# Shaping a nanobody against RNA pyrophosphohydrolase

The starting design is a 126-residue nanobody that sits against strands and a helix of RNA pyrophosphohydrolase from a Rhodospirillaceae bacterium. Every structure and binding effect described here is predicted by computation, and none is measured.

Target sequence: MVTDLYRSGVGIMLLNTERRILMGKRIGVESRAWQMPQGGIDECEDPQSAAVRELLEEVGTDKIEILGVSKSWLRYDLPGNMAATSWNGKYKGQRQKWFAMMFTGLDSDINLYTSEHPEFEEWAWMEPEKCLQEIIDFKKLLYRSVFKEFAKFLSS

Starting nanobody: DVQLVESGGGLVQAGGSLRVSCAASGRTDSLLAMGWFRQAPGKEREFVAAIYLDIGSTYYADSVKGRFTISRDSAKNTVYLQMNSLKPEDTAVYYCAARDSQRLGIVRESDEYDYWGQGTQVTVSS

Predicted structure:
Amino acid sequence: MVTDLYRSGVGIMLLNTERRILMGKRIGVESRAWQMPQGGIDECEDPQSAAVRELLEEVGTDKIEILGVSKSWLRYDLPGNMAATSWNGKYKGQRQKWFAMMFTGLDSDINLYTSEHPEFEEWAWMEPEKCLQEIIDFKKLLYRSVFKEFAKFLSS
Amino acid sequence: DVQLVESGGGLVQAGGSLRVSCAASGRTDSLLAMGWFRQAPGKEREFVAAIYLDIGSTYYADSVKGRFTISRDSAKNTVYLQMNSLKPEDTAVYYCAARDSQRLGIVRESDEYDYWGQGTQVTVSS
């Protein structure tokens, strides 16, 4: 039986003043490792608090201003083999509230190694088209939805 | 264009409260944020508070945190600044400002705002 459950999470489109998006390269992933920061919502945690916490854990800074949030939960399905081995096979994929954020710090404030379990080994500011090129195939529709939702924050 | 009209300024005793408002009119659909700045005599204009109009997230200068609250009426593009526990140091002309969505920047920076009101005087007596 295929589960219809989605793990609840958040995603972060962090922008600099040049309208480029922060991407991190996941540790230990050989191909298609680049992604925007994301993570699960903890028990009794609201989505905005989760987004700030995940950003702080994964990117090492909370020097941001929140520009917007997706109107609905945006979803992606895991491929069947990954669904079977992720979270003990409990979820079909994730559903996420996405937050557009303005970075208010300096690039030197970004520190990928502040948490006990770092997510990223490398980071970069990328144009939206580059983000779509770099993200793993099963998240490309999600990323297109995120960029459509936040189009007013992106360059024309 | 966008026009900003402040109201609600006046004279109040220290420890008192005052609410100022800013009504935005014109081509307001493109506004990203609105905020309040203040200028006391002989001082530079300083950031007080701002709100992002889409999500409603708010940001405050350290000197007013816990005492001032910025809010909005989404139906009218009107922004309010509720000022509680007022101090003589809060005496200033309070300016409303708005930022167009074509400008992406930090809400604390006054040169990142495209539209300004004429200001309303707030005087806090001891």
């Amino acid at each position: 039986m295929v589960t219809d459950l989605y793990r609840s999470g958040v995603g972060i489109m962090l922008l600099n003043t040049e309208r480029r998006i922060l991407m991190g390269k996941r540790i230990g992933v050989e191909s298609r490792a680049w992604q925007m920061p994301q993570g699960g919502i903890d028990e009794c945690e609201d989505p905005q608090s989760a987004a700030v916490r995940e950003l702080l854990e994964e990117v090492g800074t909370d020097k941001i201003e929140i520009l917007g949030v997706s109107k609905s939960w945006l979803r992606y399905d895991l491929p069947g083999n990954m669904a079977a081995t992720s979270w003990n096979g409990k979820y079909k994929g994730q559903r996420q509230k996405w937050f557009a954020m303005m970075f208010t710090g300096l690039d030197s404030d970004i520190n990928l190694y502040t948490s006990e379990h770092p997510e990223f080994e490398e980071w970069a500011w990328m144009e939206p088209e580059k983000c779509l090129q770099e993200i793993i195939d099963f998240k490309k529709l999600l990323y297109r939805s995120v960029f459509k939702e936040f189009a007013k924050f992106l360059s024309s | 264009d966008v026009q900003l009209v402040e109201s609600g300024g006046g004279l109040v005793q220290a420890g008192g409260s005052l609410r100022v408002s800013c009504a935005a009119s014109g081509r307001t659909d493109s506004l990203l944020a609105m905020g309040w700045f203040r200028q006391a005599p002989g001082k530079e204009r300083e950031f007080v508070a701002a709100i992002y109009l889409d999500i409603g997230s708010t940001y405050y200068a350290d000197s007013v945190k816990g005492r001032f609250t910025i809010s909005r009426d989404s139906a009218k593009n009107t922004v309010y600044l509720q000022m509680n526990s007022l101090k003589p140091e809060d005496t200033a002309v309070y300016y409303c400002a708005a930022r167009d969505s074509q400008r992406l920047g930090i809400v604390r920076e006054s040169d990142e705002y495209d539209y300004w009101g004429q200001g309303t005087q707030v005087t806090v007596s001891s």

Numbering runs sequentially along each chain, and residues belong to the nanobody unless marked as the target's. Of the three binding loops, CDR1 touches target F153, CDR2 lies along target E65 to V69 and forms a salt bridge from D54 to target K152, and CDR3 reaches target R19, E65, M102 and T104. Each round mutates the incumbent, the best design so far, and is judged against it.

## Round 1

Problem: I55 rests on target I66 to V69, while V107 touches target E65 and hydrogen-bonds to it through the backbone. Do I55V and V107T impair binding?

Solution: No, predicted binding improves, and both are carried forward. V55 keeps the same neighbours, and T107 adds a side-chain hydrogen bond to target E65. A hydroxyl on a valine-shaped side chain plausibly suits this carboxylate, though neither mutation is tested alone.

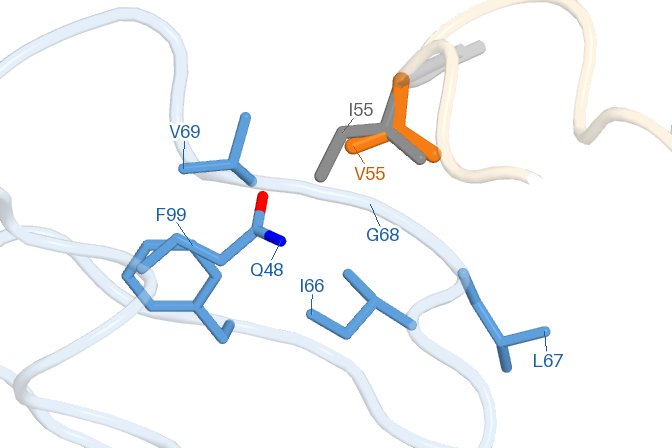
I55V beside target I66 to V69, with the old side chain gray, the new one orange and target residues blue. The close-ups each come from a single predicted structure, whose polar contacts are dashed; the text goes by what most predictions agree on, which may be fewer bonds.

## Round 2

Problem: Y59 lies against target E65 and hydrogen-bonds to the backbone of target I66; G105 grazes target E65 and M102. Do Y59V and G105M strengthen or weaken the complex?

Solution: They weaken the modelled complex greatly, and no reliable binding arrangement emerges. Valine lacks tyrosine's reach and hydroxyl, a possible cause, but methionine may contribute too.

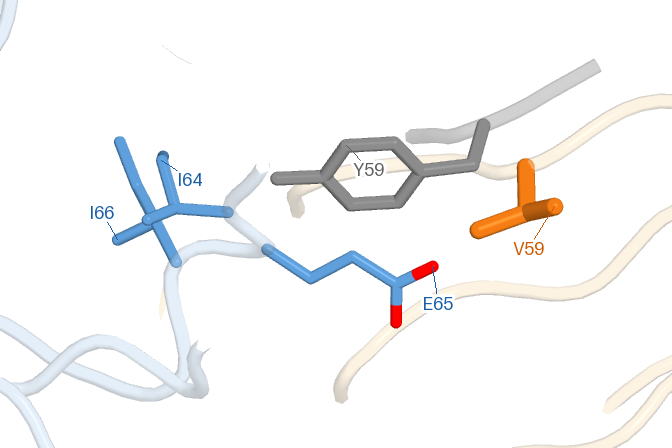
Y59V near target I64, E65 and I66.

## Round 3

Problem: L32 contacts target F153, and I106 contacts target T104. How do L32S and I106V look for binding?

Solution: Poor; predicted binding deteriorates. V106 still meets target T104, but S32 has no lasting contact. Losing leucine's hydrophobic fit against the aromatic ring is the likelier cause, although the pairing leaves that unproven.

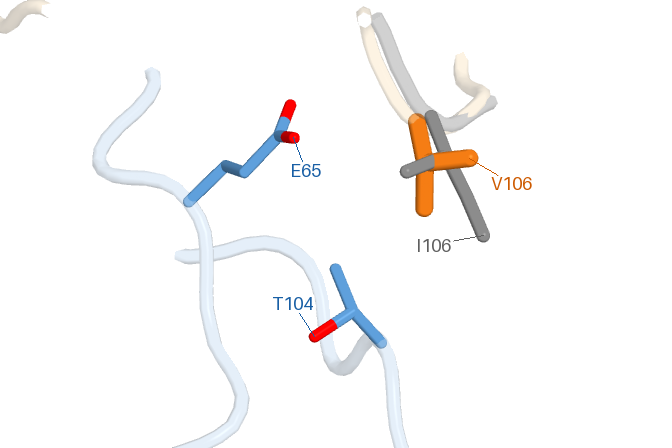
I106V with target E65 and T104.

## Round 4

Problem: Y59 spans target E65 and the backbone of target I66. What's the likely effect of Y59H?

Solution: Likely a large loss in computed binding. H59 still leans on target E65 but drops the hydrogen bond to target I66. Histidine is probably too short to reach where the tyrosine hydroxyl does.

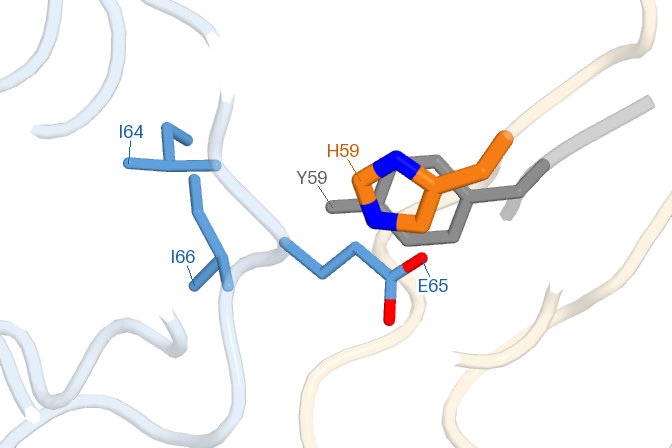
Y59H alongside target I64 to I66.

## Round 5

Problem: I106 sits against target T104. Judge the I106S variant: does binding drop?

Solution: No, it is predicted to climb, and this variant becomes the incumbent. S106 still touches target T104 and gains a hydrogen bond to target E65. A small hydroxyl donor appears to serve this acidic neighbour better than a hydrocarbon does.

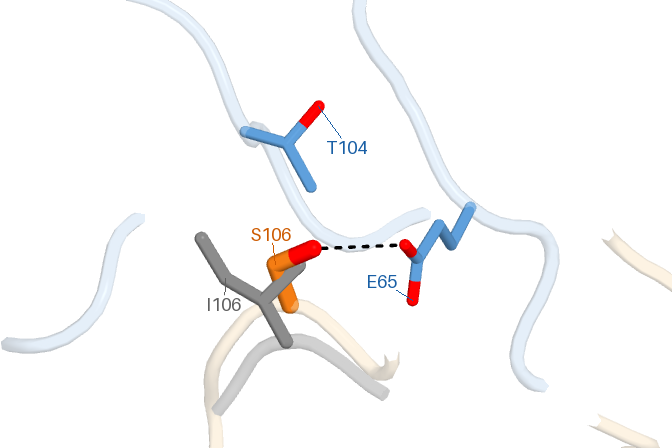
I106S next to target E65 and T104.

## Round 6

Problem: Q102 hydrogen-bonds through its backbone to target R19, and D114 has no regular partner on the target. Do Q102S and D114Q impair binding?

Solution: No, they improve predicted binding, and both join the incumbent. S102 keeps the backbone bond, and Q114 stays out of contact. S101 gains its own backbone bond to target R19, while S106 loses its packing against target T104. The loop may settle more favorably, but the credit cannot be divided.

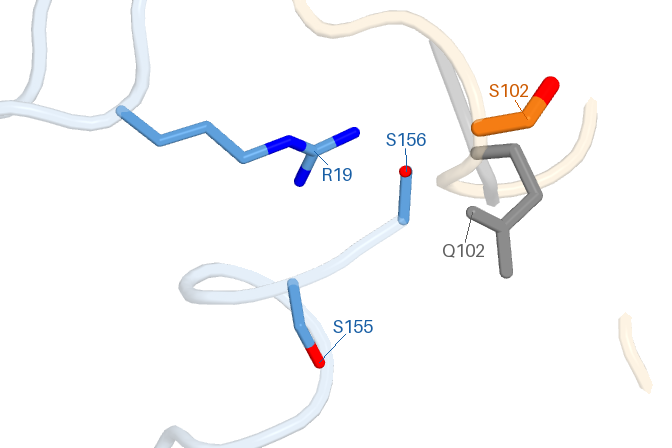
Q102S near target R19, S155 and S156.

## Round 7

Problem: Y52 hydrogen-bonds to target E65 and presses against it and target L67. S101 bonds to target R19 and the backbone of target K152. Do Y52V and S101T strengthen or weaken the complex?

Solution: They weaken it sharply in the prediction. Neither new residue holds a contact, and the nanobody shifts, parting L32 from target F153 and V55 from target L67 and V69. One or both original residues may anchor the wider interface.

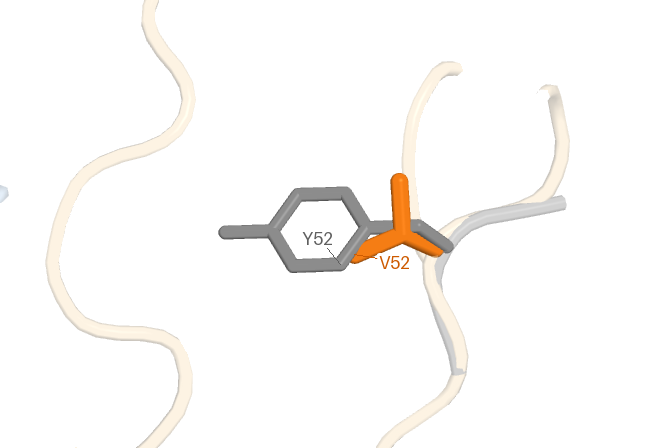
Y52V, with the earlier nanobody superimposed on the variant's pose.

## Round 8

Problem: S106 hydrogen-bonds to target E65. How does S106Y look for binding?

Solution: Poor; binding is expected to decline. Y106 rests on target T104 and forfeits the bond to target E65. Tyrosine also has a hydroxyl, but presumably carries it too far out to replace serine's.

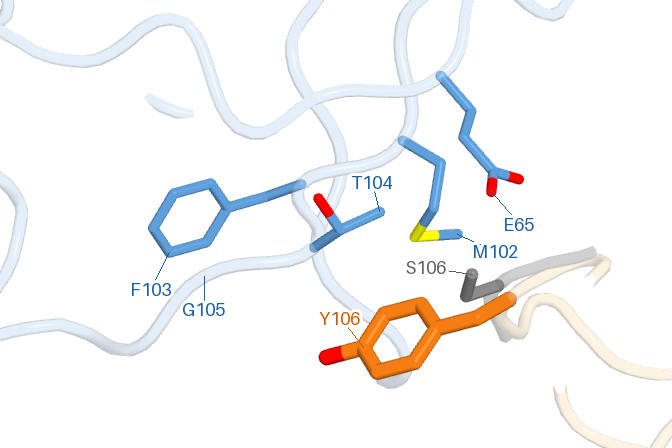
S106Y among target E65, M102 and T104.

## Round 9

Problem: D111 makes no consistent contact with the target. What's the likely effect of D111S?

Solution: Likely no real change in predicted binding, so the incumbent stays. S111 makes no such contact either, which suggests that this charge matters little to the interface.

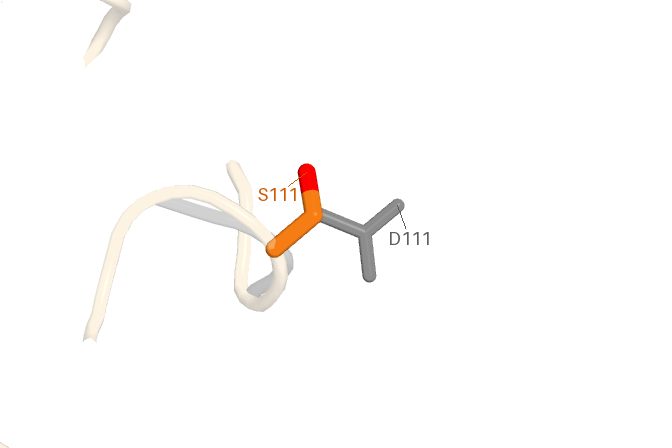
D111S, with no target residue near enough to draw.

## Round 10

Problem: T107 nestles against target E65, bonding through both backbone and side chain, while E112 lacks a stable target contact. Judge the variant with T107S and E112Y: does binding drop?

Solution: Yes, computed binding drops steeply, leaving no dependable pose to inspect. Threonine's methyl may help orient its hydroxyl, or E112 may support the loop, but the cause is unresolved.

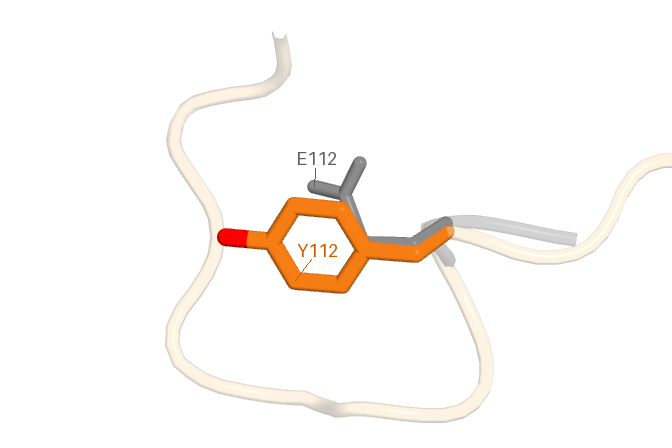
E112Y, with the variant overlaid on the earlier design's pose.

## Round 11

Problem: L104 lies against target R19 and M102. Does L104V impair binding?

Solution: Yes, modelled binding is impaired. V104 keeps both partners and adds target T17, so the contacts alone do not explain the loss. The longer leucine may simply fill the space better.

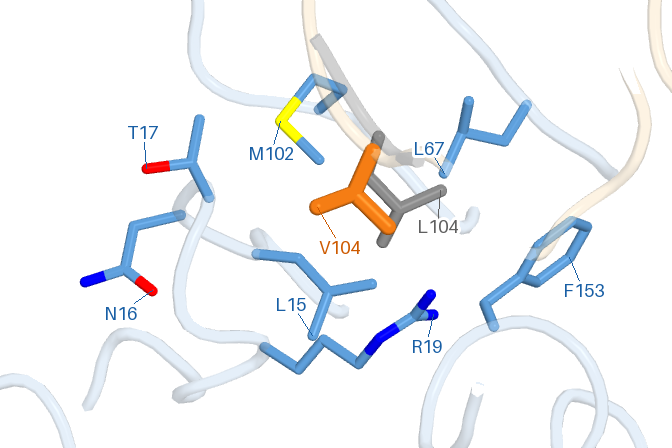
L104V amid target L15, T17, R19 and M102.

## Round 12

Problem: G105 now just brushes target T17. Does G105T strengthen or weaken the complex?

Solution: It does neither in the prediction, and the incumbent keeps glycine. T105 skims target E65 and M102, and L104 picks up target L15. The position seems to have room for a modest side chain without profiting from it.

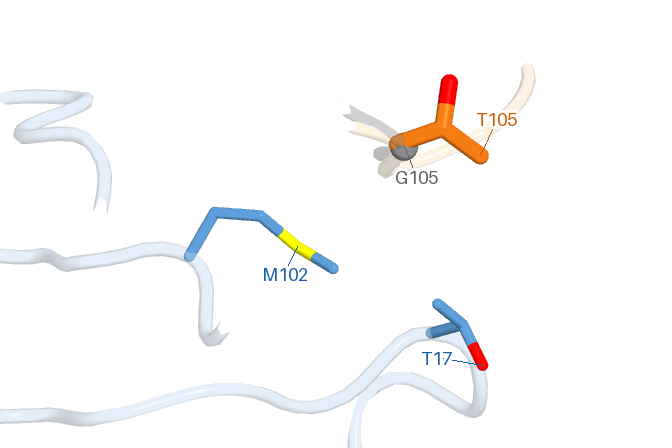
G105T near target T17 and M102.

## Round 13

Problem: L32 meets target F153; Y52 covers target E65 and L67 and hydrogen-bonds to the former. How do L32I and Y52S look for binding?

Solution: Very poor; predicted binding falls heavily, and the nanobody cannot be placed with confidence. Removing the tyrosine ring is the more drastic change and echoes round 7, but neither round isolates it.

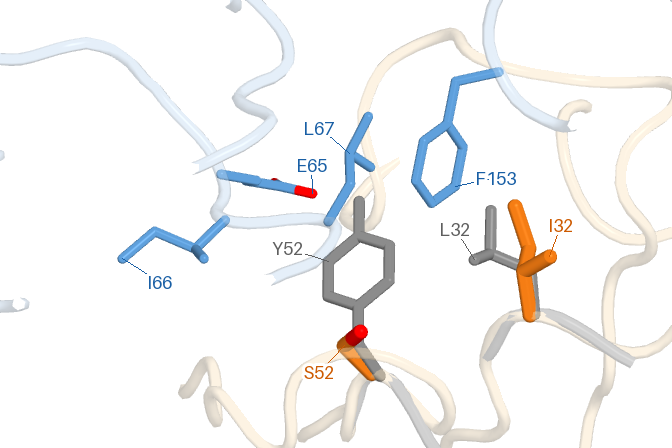
Y52S and L32I overlaid on the earlier pose, with target E65, I66, L67 and F153.

## Round 14

Problem: The hydroxyls of S106 and T107 both bond to target E65. What's the likely effect of S106F with T107I?

Solution: Likely a loss in modelled binding. F106 reaches target T17, M102 and T104, and I107 retains the packing and backbone bond with target E65. Both side-chain hydrogen bonds vanish, however, and the added nonpolar contact apparently fails to repay them.

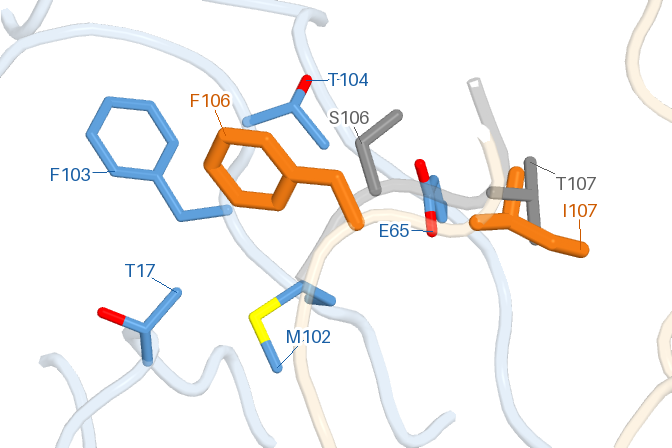
S106F and T107I with target T17, E65, M102 and T104.

## Round 15

Problem: Y52 and S106 each hydrogen-bond to target E65. Judge the variant with Y52K and S106K: does binding drop?

Solution: Yes, it is predicted to plunge, and no trustworthy pose remains. Lysines might seem natural partners for a glutamate, but flexible charged chains probably cannot reproduce the fit of a ring and a short hydroxyl side chain.

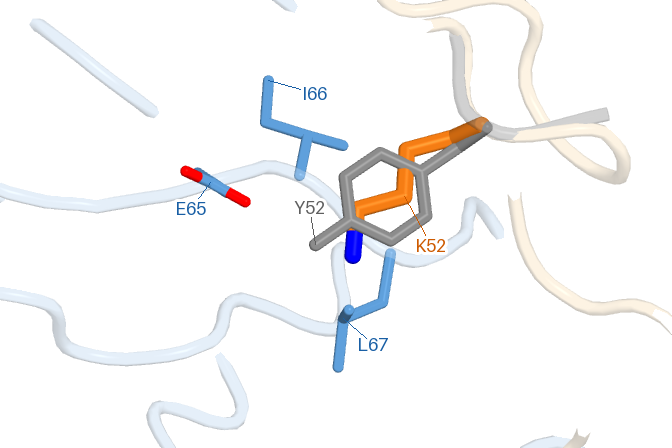
Y52K superimposed on the earlier pose, beside target E65 to L67.

## Round 16

Problem: The incumbent has acquired I106S, Q102S and D114Q since round 4, and Y59 still engages target E65 and I66. Does Y59H impair binding in this setting?

Solution: Yes, predicted binding is impaired, though less severely than before. L104 gains contact with target L15, and H59 touches target E65 but again misses the backbone of target I66. The repeat supports the inference that this hydrogen bond matters.

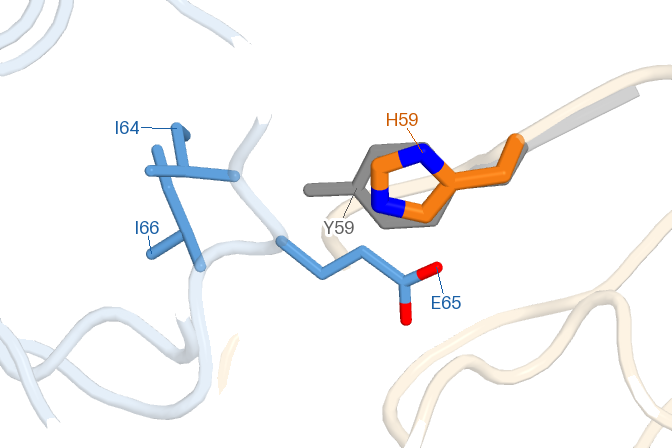
Y59H with target I64, E65 and I66.

## Round 17

Problem: The backbone of S102 bonds to target R19, and L104 abuts target R19 and M102. Do S102R and L104A strengthen or weaken the complex?

Solution: They weaken the computed complex severely, and its geometry becomes uncertain. Alanine removes most of leucine's packing surface, and arginine may be repelled by target R19. Either could be responsible.

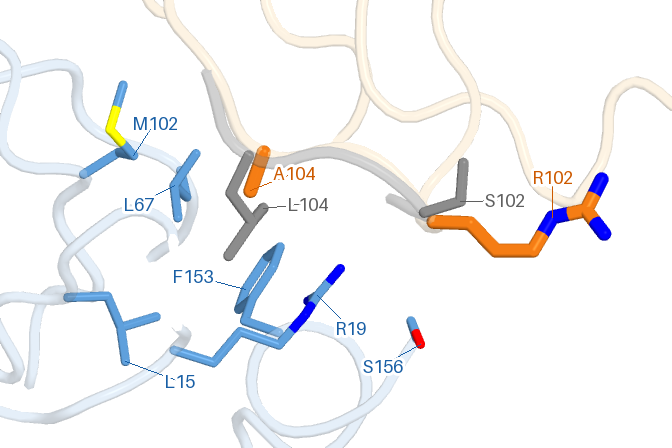
L104A and S102R overlaid on the earlier pose, near target L15, R19, M102 and F153.

## Round 18

Problem: S57 hydrogen-bonds to the backbone of target I66, and S106 to target E65. How do S57M and S106R look for binding?

Solution: Very poor; expected binding deteriorates greatly. M57 only grazes target Q48 and I66. R106 rests on target T104 and bonds to its backbone, without pairing with target E65. The loss of both serine hydrogen bonds is a plausible explanation.

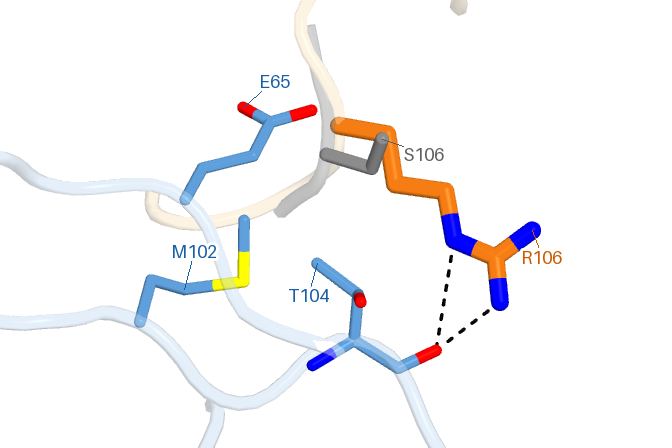
S106R beside target E65, M102 and T104.

## The final design

The best design is the incumbent from round 6, carrying I55V, Q102S, I106S, V107T and D114Q. It is predicted to bind far better than the starting nanobody, and its interface is modelled with confidence.

Final nanobody: DVQLVESGGGLVQAGGSLRVSCAASGRTDSLLAMGWFRQAPGKEREFVAAIYLDVGSTYYADSVKGRFTISRDSAKNTVYLQMNSLKPEDTAVYYCAARDSSRLGSTRESDEYQYWGQGTQVTVSS

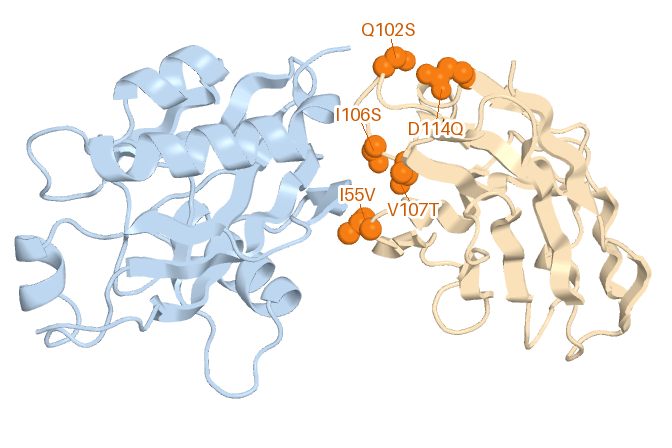
The whole final complex, with the target pale blue, the nanobody pale orange and the side chains that differ from the start as orange spheres.

## What this target wants

Above all, the predictions favor neutral hydroxyl donors around target E65: tyrosine at 52, serine at 106 and threonine at 107. Along the same strand, they favor S57 and Y59, which hydrogen-bond to the backbone of target I66, and a compact hydrophobic residue such as valine at 55.

On the flanks, the favored design puts leucine at 32 against target F153 and leucine at 104 against target R19 and M102. Serines at 101 and 102 offer their backbones to target R19, and S101 also bonds to the backbone of target K152. Positions 105 and 111 tolerate threonine and serine, respectively, without predicted gain.

Single mutations argue against histidine at 59, valine at 104, and isoleucine or tyrosine at 106. Paired mutations warn, less directly, against removing the ring at 52 or placing long positive side chains around target E65. Overall, the predictions favor keeping a well-placed hydrogen bond over trading it for bulk or opposite charge.